# Nanobody swaps against a Streptomyces vinaceus thioredoxin family protein

Target, a thioredoxin family protein from Streptomyces vinaceus: MTNYLLFTSTTCGPCKFAKPTIHRVAIEKDVSVDDVVFQEAEGDSMFEVYEVSMVPTLMAIGEDDKEIERLVGKFTASAIGEFMEKTK

Starting nanobody, numbered sequentially rather than by an antibody scheme: QVQLVESGGGLVQAGGSLRLSCAASRRLSSNTIIAWFRQAPGKEREFVAKIDLRDDRTTYGDSVKGRFTISRDKGKNTVYLQMDSLKPEDTAVYYCAAFLDRRIGGRIILFDYWGQGTQVTVSS

Predicted structure:
Amino acid sequence: MTNYLLFTSTTCGPCKFAKPTIHRVAIEKDVSVDDVVFQEAEGDSMFEVYEVSMVPTLMAIGEDDKEIERLVGKFTASAIGEFMEKTK
Amino acid sequence: QVQLVESGGGLVQAGGSLRLSCAASRRLSSNTIIAWFRQAPGKEREFVAKIDLRDDRTTYGDSVKGRFTISRDKGKNTVYLQMDSLKPEDTAVYYCAAFLDRRIGGRIILFDYWGQGTQVTVSS
């Protein structure tokens, strides 16, 4: 079962729109909203370790806790939908 | 929940070597990334190196690439930072940190744990 981590920051304007868009698309794709976790980073260490170079970044994590793929940058409903469909 | 203790710091002349150790209080699960960071007085904390315990993949900061080597001893829950060709600019407090995820109630939550640091001083 795939889990999703959304990396954001408090200073990221586009991140404010990513959350509601992800929730709506998750419902459309039969992805449980409980499988989407929002991770706000308060420093650069978490971003450095997980190699998050820009926010928002949506990371898909498999059952073995391995990253399947990540979506970086522009978060349209179409892009999120395609991402969830191929990683769910 | 995880305690990390750094050791091996000290005073060394430029061009010398040091080996830092990061000992974990318990066995680290394979979904853990161990990283070294450093901070000199008046400067921001800088990424030094990391090792992904899943596959032992290593990554280095640009300022230490080619001089520092991160490794681990699976049997001892210990991660090492071998520092060669040391420069005065490497003087800093070095921190070991563990980054891992846990599944709680079907959710993945990220955690980070930090040691208290060990001082490295490189004299010219």

All structures and binding effects described here are computed predictions, not measurements.

## Ala35 to Leu, Phe99 to Leu, Arg107 to Ala

In the binder's CDR1, Ala35 grazes target Val49. In CDR3, Phe99 rests on a target helix at Ser45, Met46, Val49 and Tyr50, while Arg107 touches target Val37 and forms a salt bridge with Asp34. Together the swaps are predicted to be very harmful, leaving no reliable binding pose. Lost aromatic packing, lost charge pairing or crowding could each contribute. The starting design stays.

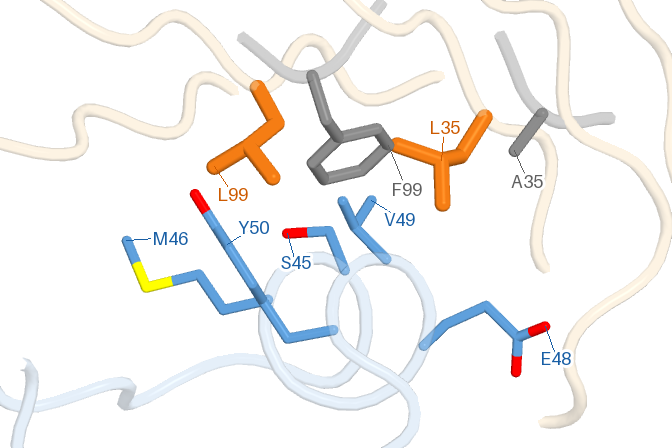
Phe99 to Leu and Ala35 to Leu near target Met46, Val49 and Tyr50, with old side chains gray, new ones orange and target residues blue. Only one of the repeated predictions is pictured each time, with dashes for its possible hydrogen bonds; the text follows the consensus of the predictions, so the two can differ.

## Leu100 to Arg, Ile108 to Leu, Asp112 to Ser

Within CDR3, Leu100 brushes target Tyr50, Ile108 lies against the target's strands at Asn3, Leu5 and Ile61, and Asp112 meets target Met46. This mutant comes out far behind the starting design in the prediction and is dropped. It cannot be placed confidently on the target, and no single swap can be blamed.

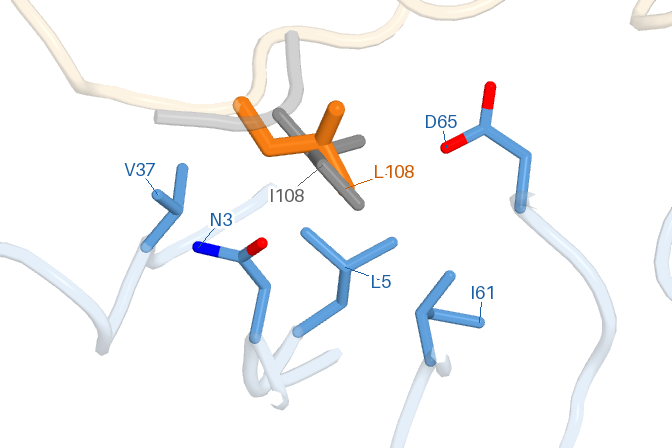
Ile108 to Leu beside target Asn3, Leu5 and Ile61.

## Ile108 to Ser

Ile108, in contact with target Asn3, Leu5 and Ile61, becomes a small polar serine. The predicted effect is strongly negative, with no dependable pose, so isoleucine stays. The starting design probably relies on this side chain to cover hydrophobic Leu5 and Ile61.

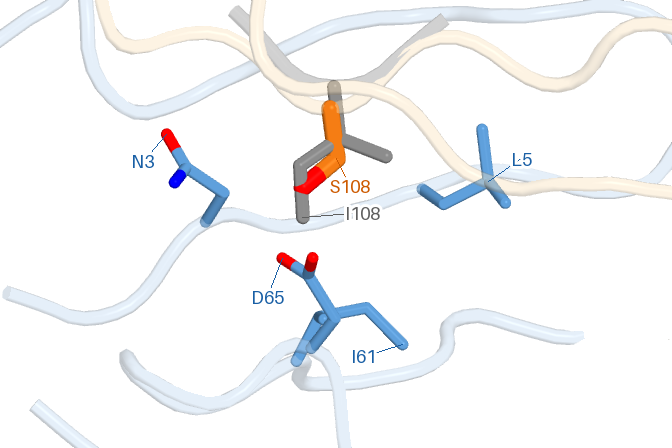
Ile108 to Ser with target Asn3, Leu5, Ile61 and Asp65.

## Ile33 to Tyr, Asp101 to Glu

Ile33 in CDR1 sits against target Val49 and Tyr50. Asp101 in CDR3 touches target Asp65, which is also negatively charged. The pair is far inferior to the starting design by the score and is discarded. Its pose is uncertain, but tyrosine may be too bulky beside the helix, and glutamate keeps the like charge.

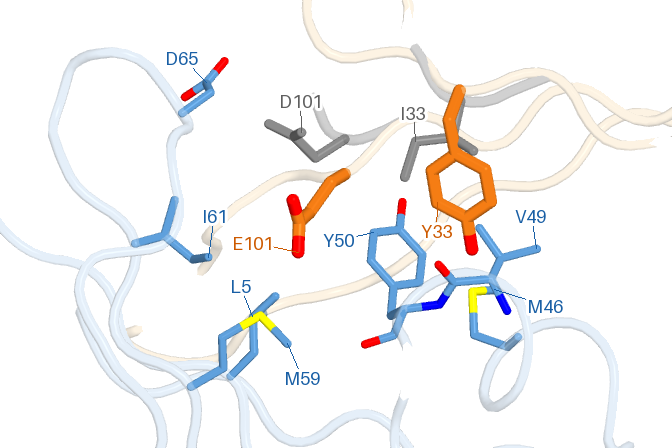
Ile33 to Tyr and Asp101 to Glu, overlaid on the earlier pose near target Val49, Tyr50 and Asp65.

## Arg54 to Glu, Phe99 to Trp, Ile108 to Tyr

Arg54 in CDR2 lies along the target loop at Asp65 and Lys66, hydrogen bonding to the Asp65 backbone. Binder Phe99 covers the helix, and Ile108 the strands. These swaps are predicted to be severely damaging and are not kept. No clear pose emerges. Larger rings may overfill the interface, and glutamate may repel Asp65.

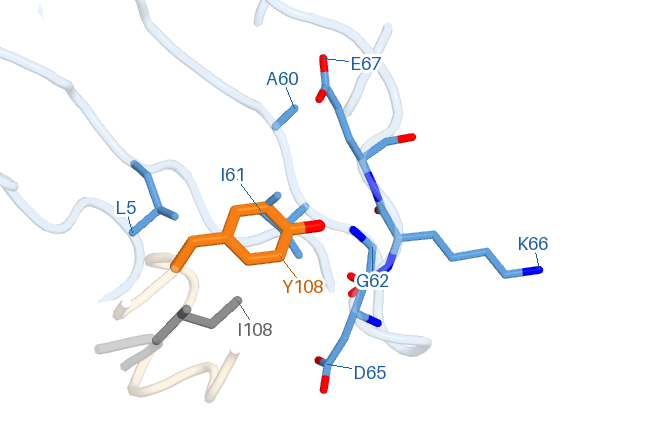
Ile108 to Tyr, overlaid on the earlier pose near target Leu5, Ile61 and Asp65.

## Leu110 to Asn

Leu110 in CDR3 spans target strand residues Leu5 and Phe7 and helix residues Met46 and Tyr50, and also touches Gln39. Asparagine is predicted to be very harmful, so leucine stays. The mutant has no trustworthy pose. Since the two side chains are similar in size, the likely problem is burying a polar amide in a hydrophobic patch.

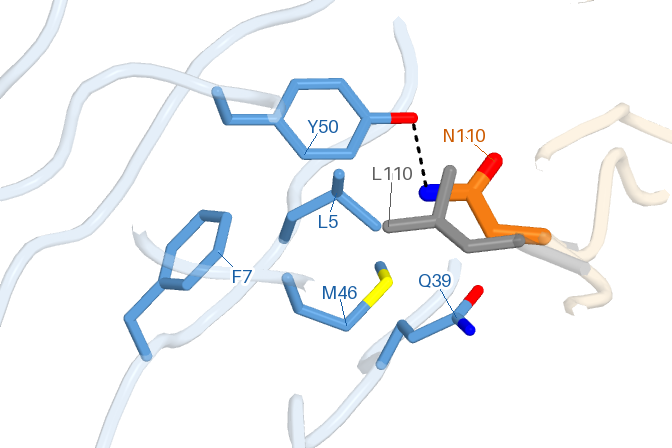
Leu110 to Asn among target Leu5, Phe7, Gln39, Met46 and Tyr50.

## Ala35 to Val, Lys50 to His, Leu110 to Thr

Binder Ala35 just reaches target Val49, and Leu110 occupies the hydrophobic patch. Lys50 in CDR2 forms a salt bridge with target Glu51 and a hydrogen bond to the Val49 backbone. In the prediction this mutant falls far behind the starting design, which stays. The pose is unresolved. Shorter, mostly neutral histidine probably cannot replace lysine's bonds, and threonine offers less hydrophobic surface than leucine.

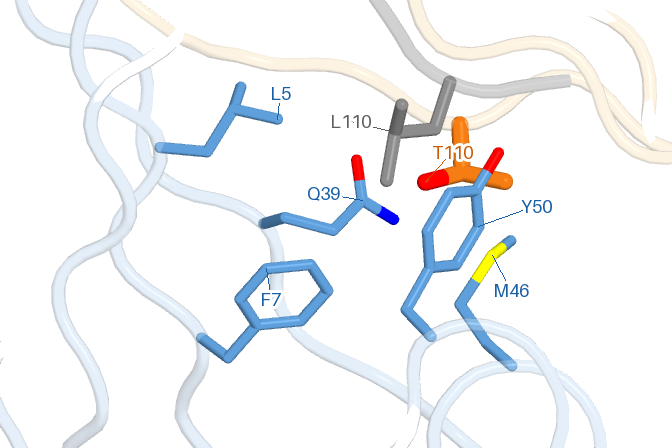
Leu110 to Thr, overlaid on the earlier pose among target Leu5, Phe7, Met46 and Tyr50.

## Arg54 to Trp, Arg103 to Ser, Leu110 to Thr

Arg103 in CDR3 pairs with target Asp65 and hydrogen bonds to Asn3 and the Gly62 backbone. Binder Arg54 holds the Asp65 backbone, while Leu110 sits in the hydrophobic patch. The predicted effect is heavily negative, and the mutant, lacking a reliable pose, is dropped. Removing positive charges beside an acidic loop may add to the cost of a polar residue at 110.

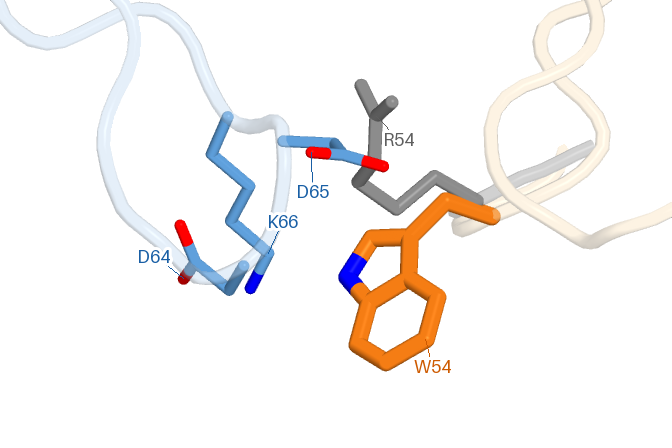
Arg54 to Trp, overlaid on the earlier pose beside target Asp64, Asp65 and Lys66.

## Arg103 to Phe, Leu110 to Pro

Arg103 bonds to target Asn3, Gly62 and Asp65, and Leu110 lies between the target's strands and helix. By the score, this mutant is far inferior to the starting design and is set aside. Its placement is uncertain. Phenylalanine cannot make arginine's polar bonds and proline may distort CDR3, so either could be responsible.

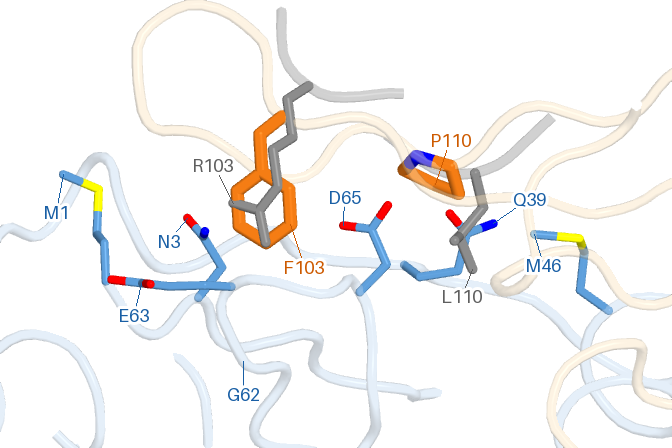
Arg103 to Phe and Leu110 to Pro with target Asn3, Met46, Gly62 and Asp65.

## Asp101 to Ile, Leu110 to Ile

Asp101 sits against the like-charged target Asp65, and Leu110 contacts target Leu5, Phe7, Gln39, Met46 and Tyr50. The pair is predicted to be highly advantageous, and this mutant becomes the best design so far.

Ile101 touches target Ile61 as well as Asp65, while Ile110 keeps leucine's partners except Gln39. Binder Lys50 gains a hydrogen bond to the target's Glu48 backbone, and binder Asp112 leaves Met46. Trading charge repulsion for hydrophobic contact is a plausible explanation, although neither swap is tested alone.

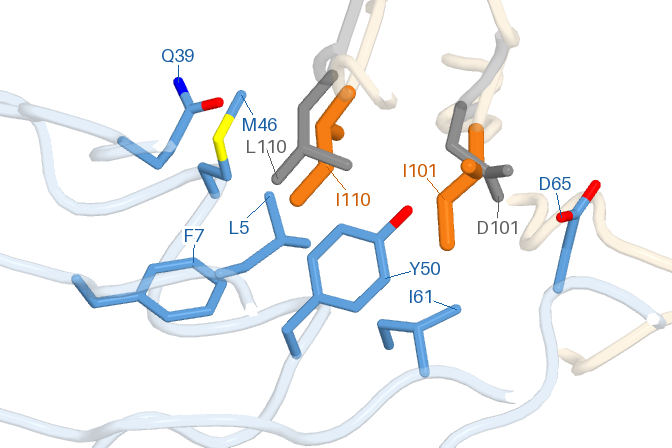
Asp101 to Ile and Leu110 to Ile with target Leu5, Phe7, Met46, Tyr50, Ile61 and Asp65.

## Arg102 to Gly

Arg102 in CDR3 has no lasting contact with the target. The swap is predicted to be harmless but no real gain over the best design so far, so arginine stays. Glycine only skims target Asp65, and binder Arg103 loses its hydrogen bond to the Gly62 backbone. The side chain at 102 appears to contribute little.

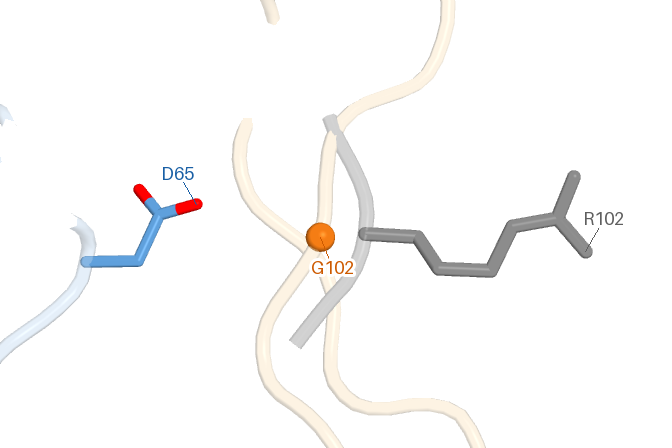
Arg102 to Gly near target Asp65.

## Lys50 to Glu

Binder Lys50 pairs with target Glu51 and hydrogen bonds to the backbone of Glu48 and Val49 at the end of the helix. Reversing its charge is predicted to be very damaging, and lysine is retained. No convincing pose remains, probably because glutamate repels Glu51 and cannot donate those hydrogen bonds.

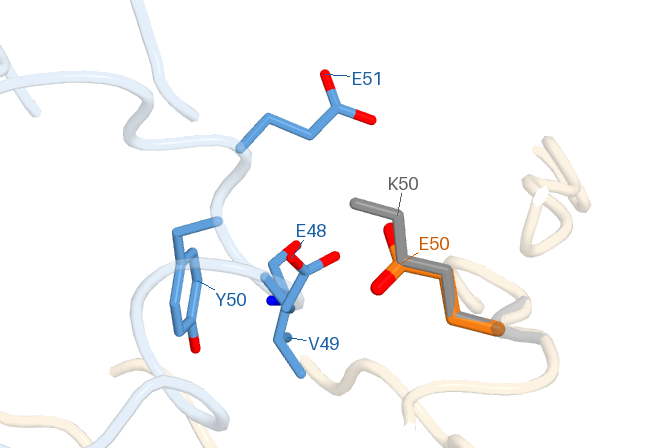
Lys50 to Glu, overlaid on the earlier pose by target Glu48, Val49, Tyr50 and Glu51.

## Ser29 to Gly

Ser29 in CDR1 makes no persistent contact with the target. Glycine comes out ahead in the prediction and joins the best design so far. It finds no steady partner either, and binder Ile101 loses touch with target Ile61, so the contacts do not explain the gain.

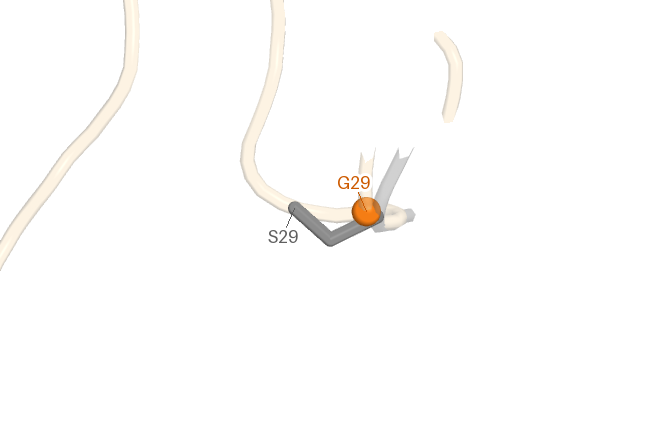
Ser29 to Gly, with no target residue near enough to draw.

## Thr59 to Arg, Phe99 to Ala, Gly106 to Pro

Thr59 in CDR2 grazes target Glu51, Phe99 covers the target helix, and Gly106 in CDR3 lightly meets target Asn3, Asp34 and Asp35. Against the best design so far, the predicted effect is strongly negative, and none of the swaps is kept. The pose is unreliable. Alanine may leave a gap over the helix, while proline may forbid a backbone shape that glycine allows.

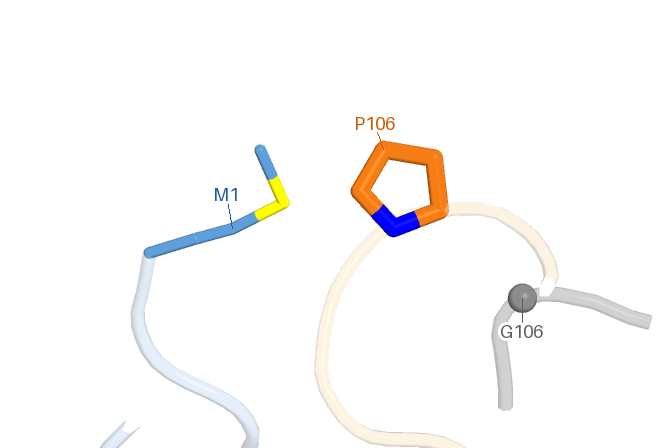
Gly106 to Pro near target Met1.

## Lys50 to Trp, Ile110 to Ala

Lys50 bonds to target Glu51 and the Val49 backbone. Ile110 fills the hydrophobic patch, and its backbone hydrogen bonds to target Gln39. This mutant lands far behind the best design so far in the prediction and is discarded. It has no well-defined pose, plausibly because tryptophan removes the salt bridge and alanine leaves the patch underfilled.

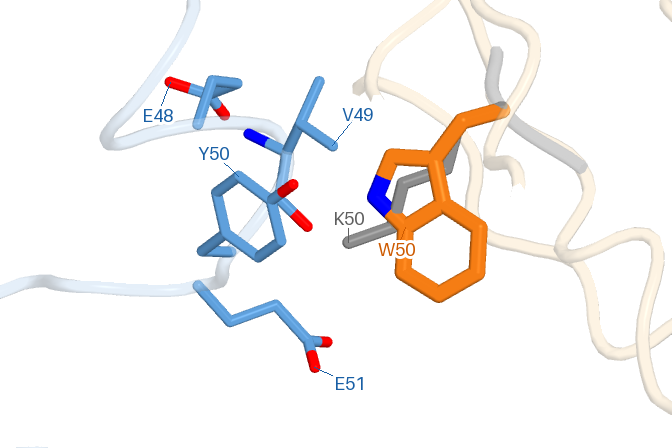
Lys50 to Trp beside target Glu48, Val49, Tyr50 and Glu51.

## Arg103 to Gln, Ile108 to Leu

Arg103 bonds to target Asn3, Gly62 and Asp65, while Ile108 rests on target Asn3, Leu5 and Ile61. The combination is predicted to be harmful and is not carried forward.

Gln103 scarcely reaches Asn3 and Asp65. Leu108 keeps isoleucine's partners and adds target Tyr4 and Asp34, with a backbone hydrogen bond to the latter, and binder Ile101 reaches Leu5 and Tyr50. However, binder Asn31 and Arg54 lose their hydrogen bonds to Asp65. The extra packing seems not to offset the lost bonds to the acidic loop.

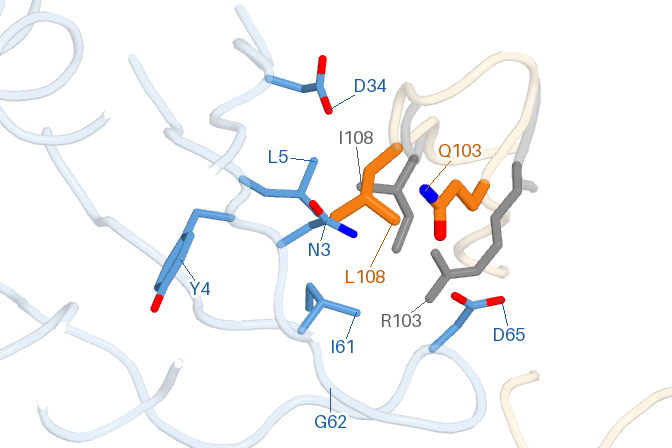
Arg103 to Gln and Ile108 to Leu with target Asn3, Leu5, Asp34, Ile61 and Asp65.

## Ser30 to Asp

Ser30 in CDR1 has no stable partner on the target. The mutant is inferior by the score to the best design so far, so serine stays. Aspartate has no stable partner either, and the contacts leave this result unexplained.

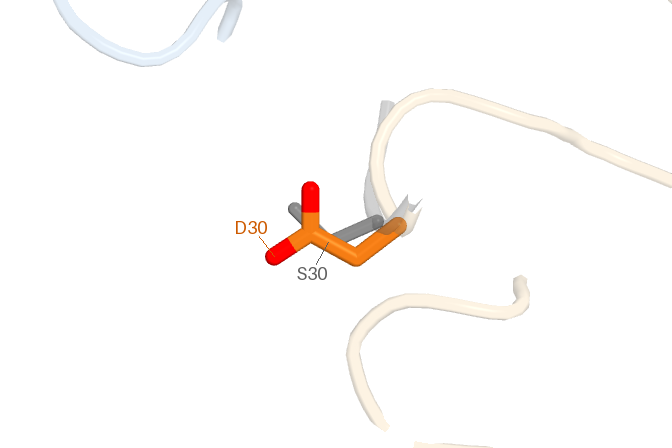
Ser30 to Asp, with no target residue close enough to show.

## Arg102 to Gly, Ile108 to Ser, Ile109 to Val

In CDR3, Arg102 lacks a regular target contact, Ile108 lies on target Asn3, Leu5 and Ile61, and Ile109 brushes target Gln39. Together the swaps are predicted to be helpful, and all are kept.

Ser108 hydrogen bonds to Asn3, Gly102 grazes Asp65, and Val109 makes no lasting contact. Binder Ile101 gains target Tyr50 and Ile61, and binder Arg103 bonds to the Met1 backbone, although binder Asn31 and Arg54 lose hydrogen bonds to the acidic loop. Serine at 108 is predicted to be very harmful in the starting design, which has Asp101. Here Ile101 may take over the hydrophobic cover of Ile61, leaving 108 free to be polar, though no swap can be credited alone.

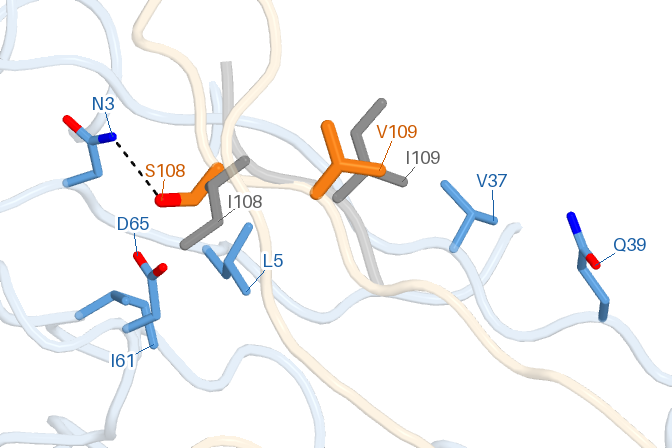
Ile108 to Ser and Ile109 to Val with target Asn3, Leu5, Gln39 and Ile61.

## The resulting design

The best design overall carries Ser29 to Gly, Asp101 to Ile, Arg102 to Gly, Ile108 to Ser, Ile109 to Val and Leu110 to Ile. It comes out far ahead of the start in the prediction, with a confidently modelled interface.

Final sequence: QVQLVESGGGLVQAGGSLRLSCAASRRLGSNTIIAWFRQAPGKEREFVAKIDLRDDRTTYGDSVKGRFTISRDKGKNTVYLQMDSLKPEDTAVYYCAAFLIGRIGGRSVIFDYWGQGTQVTVSS

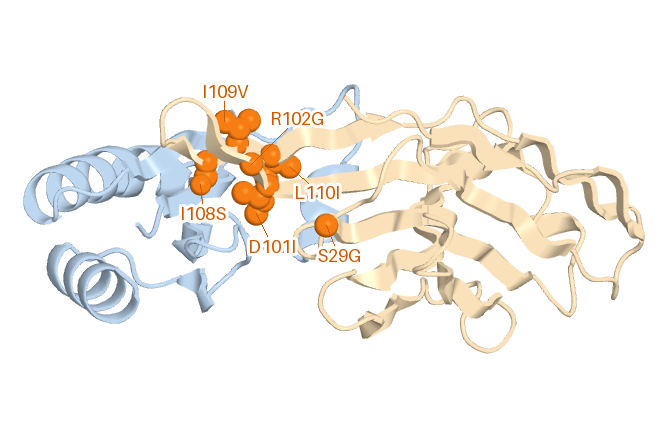
The whole final complex, with the target pale blue, the binder pale orange and side chains that differ from the start as orange spheres.

## What this target wants from a binder

The predictions favor hydrophobic cover where the target's helix meets its strands. Binder position 110 suits isoleucine or leucine against target Leu5, Phe7, Met46 and Tyr50. Position 101 appears to prefer a hydrophobic side chain to an acid beside target Ile61 and Asp65. Binder Ile33, Phe37 and Phe99 cover the helix around Val49, though their individual importance is untested.

Around this core, the predictions favor positive charges facing the target's acids: binder Lys50 and Arg57 at Glu51, Arg103 at Asp65, and Arg107 at Asp34. Of these, only Lys50 is tested alone. Away from the contacts, they prefer glycine to serine at 29 and serine to aspartate at 30.

The predictions argue against an acid at binder position 50, a polar residue at 110, and probably the loss of arginine at 103. Serine at 108 depends on its surroundings and seems acceptable only when another side chain covers the hydrophobic surface nearby.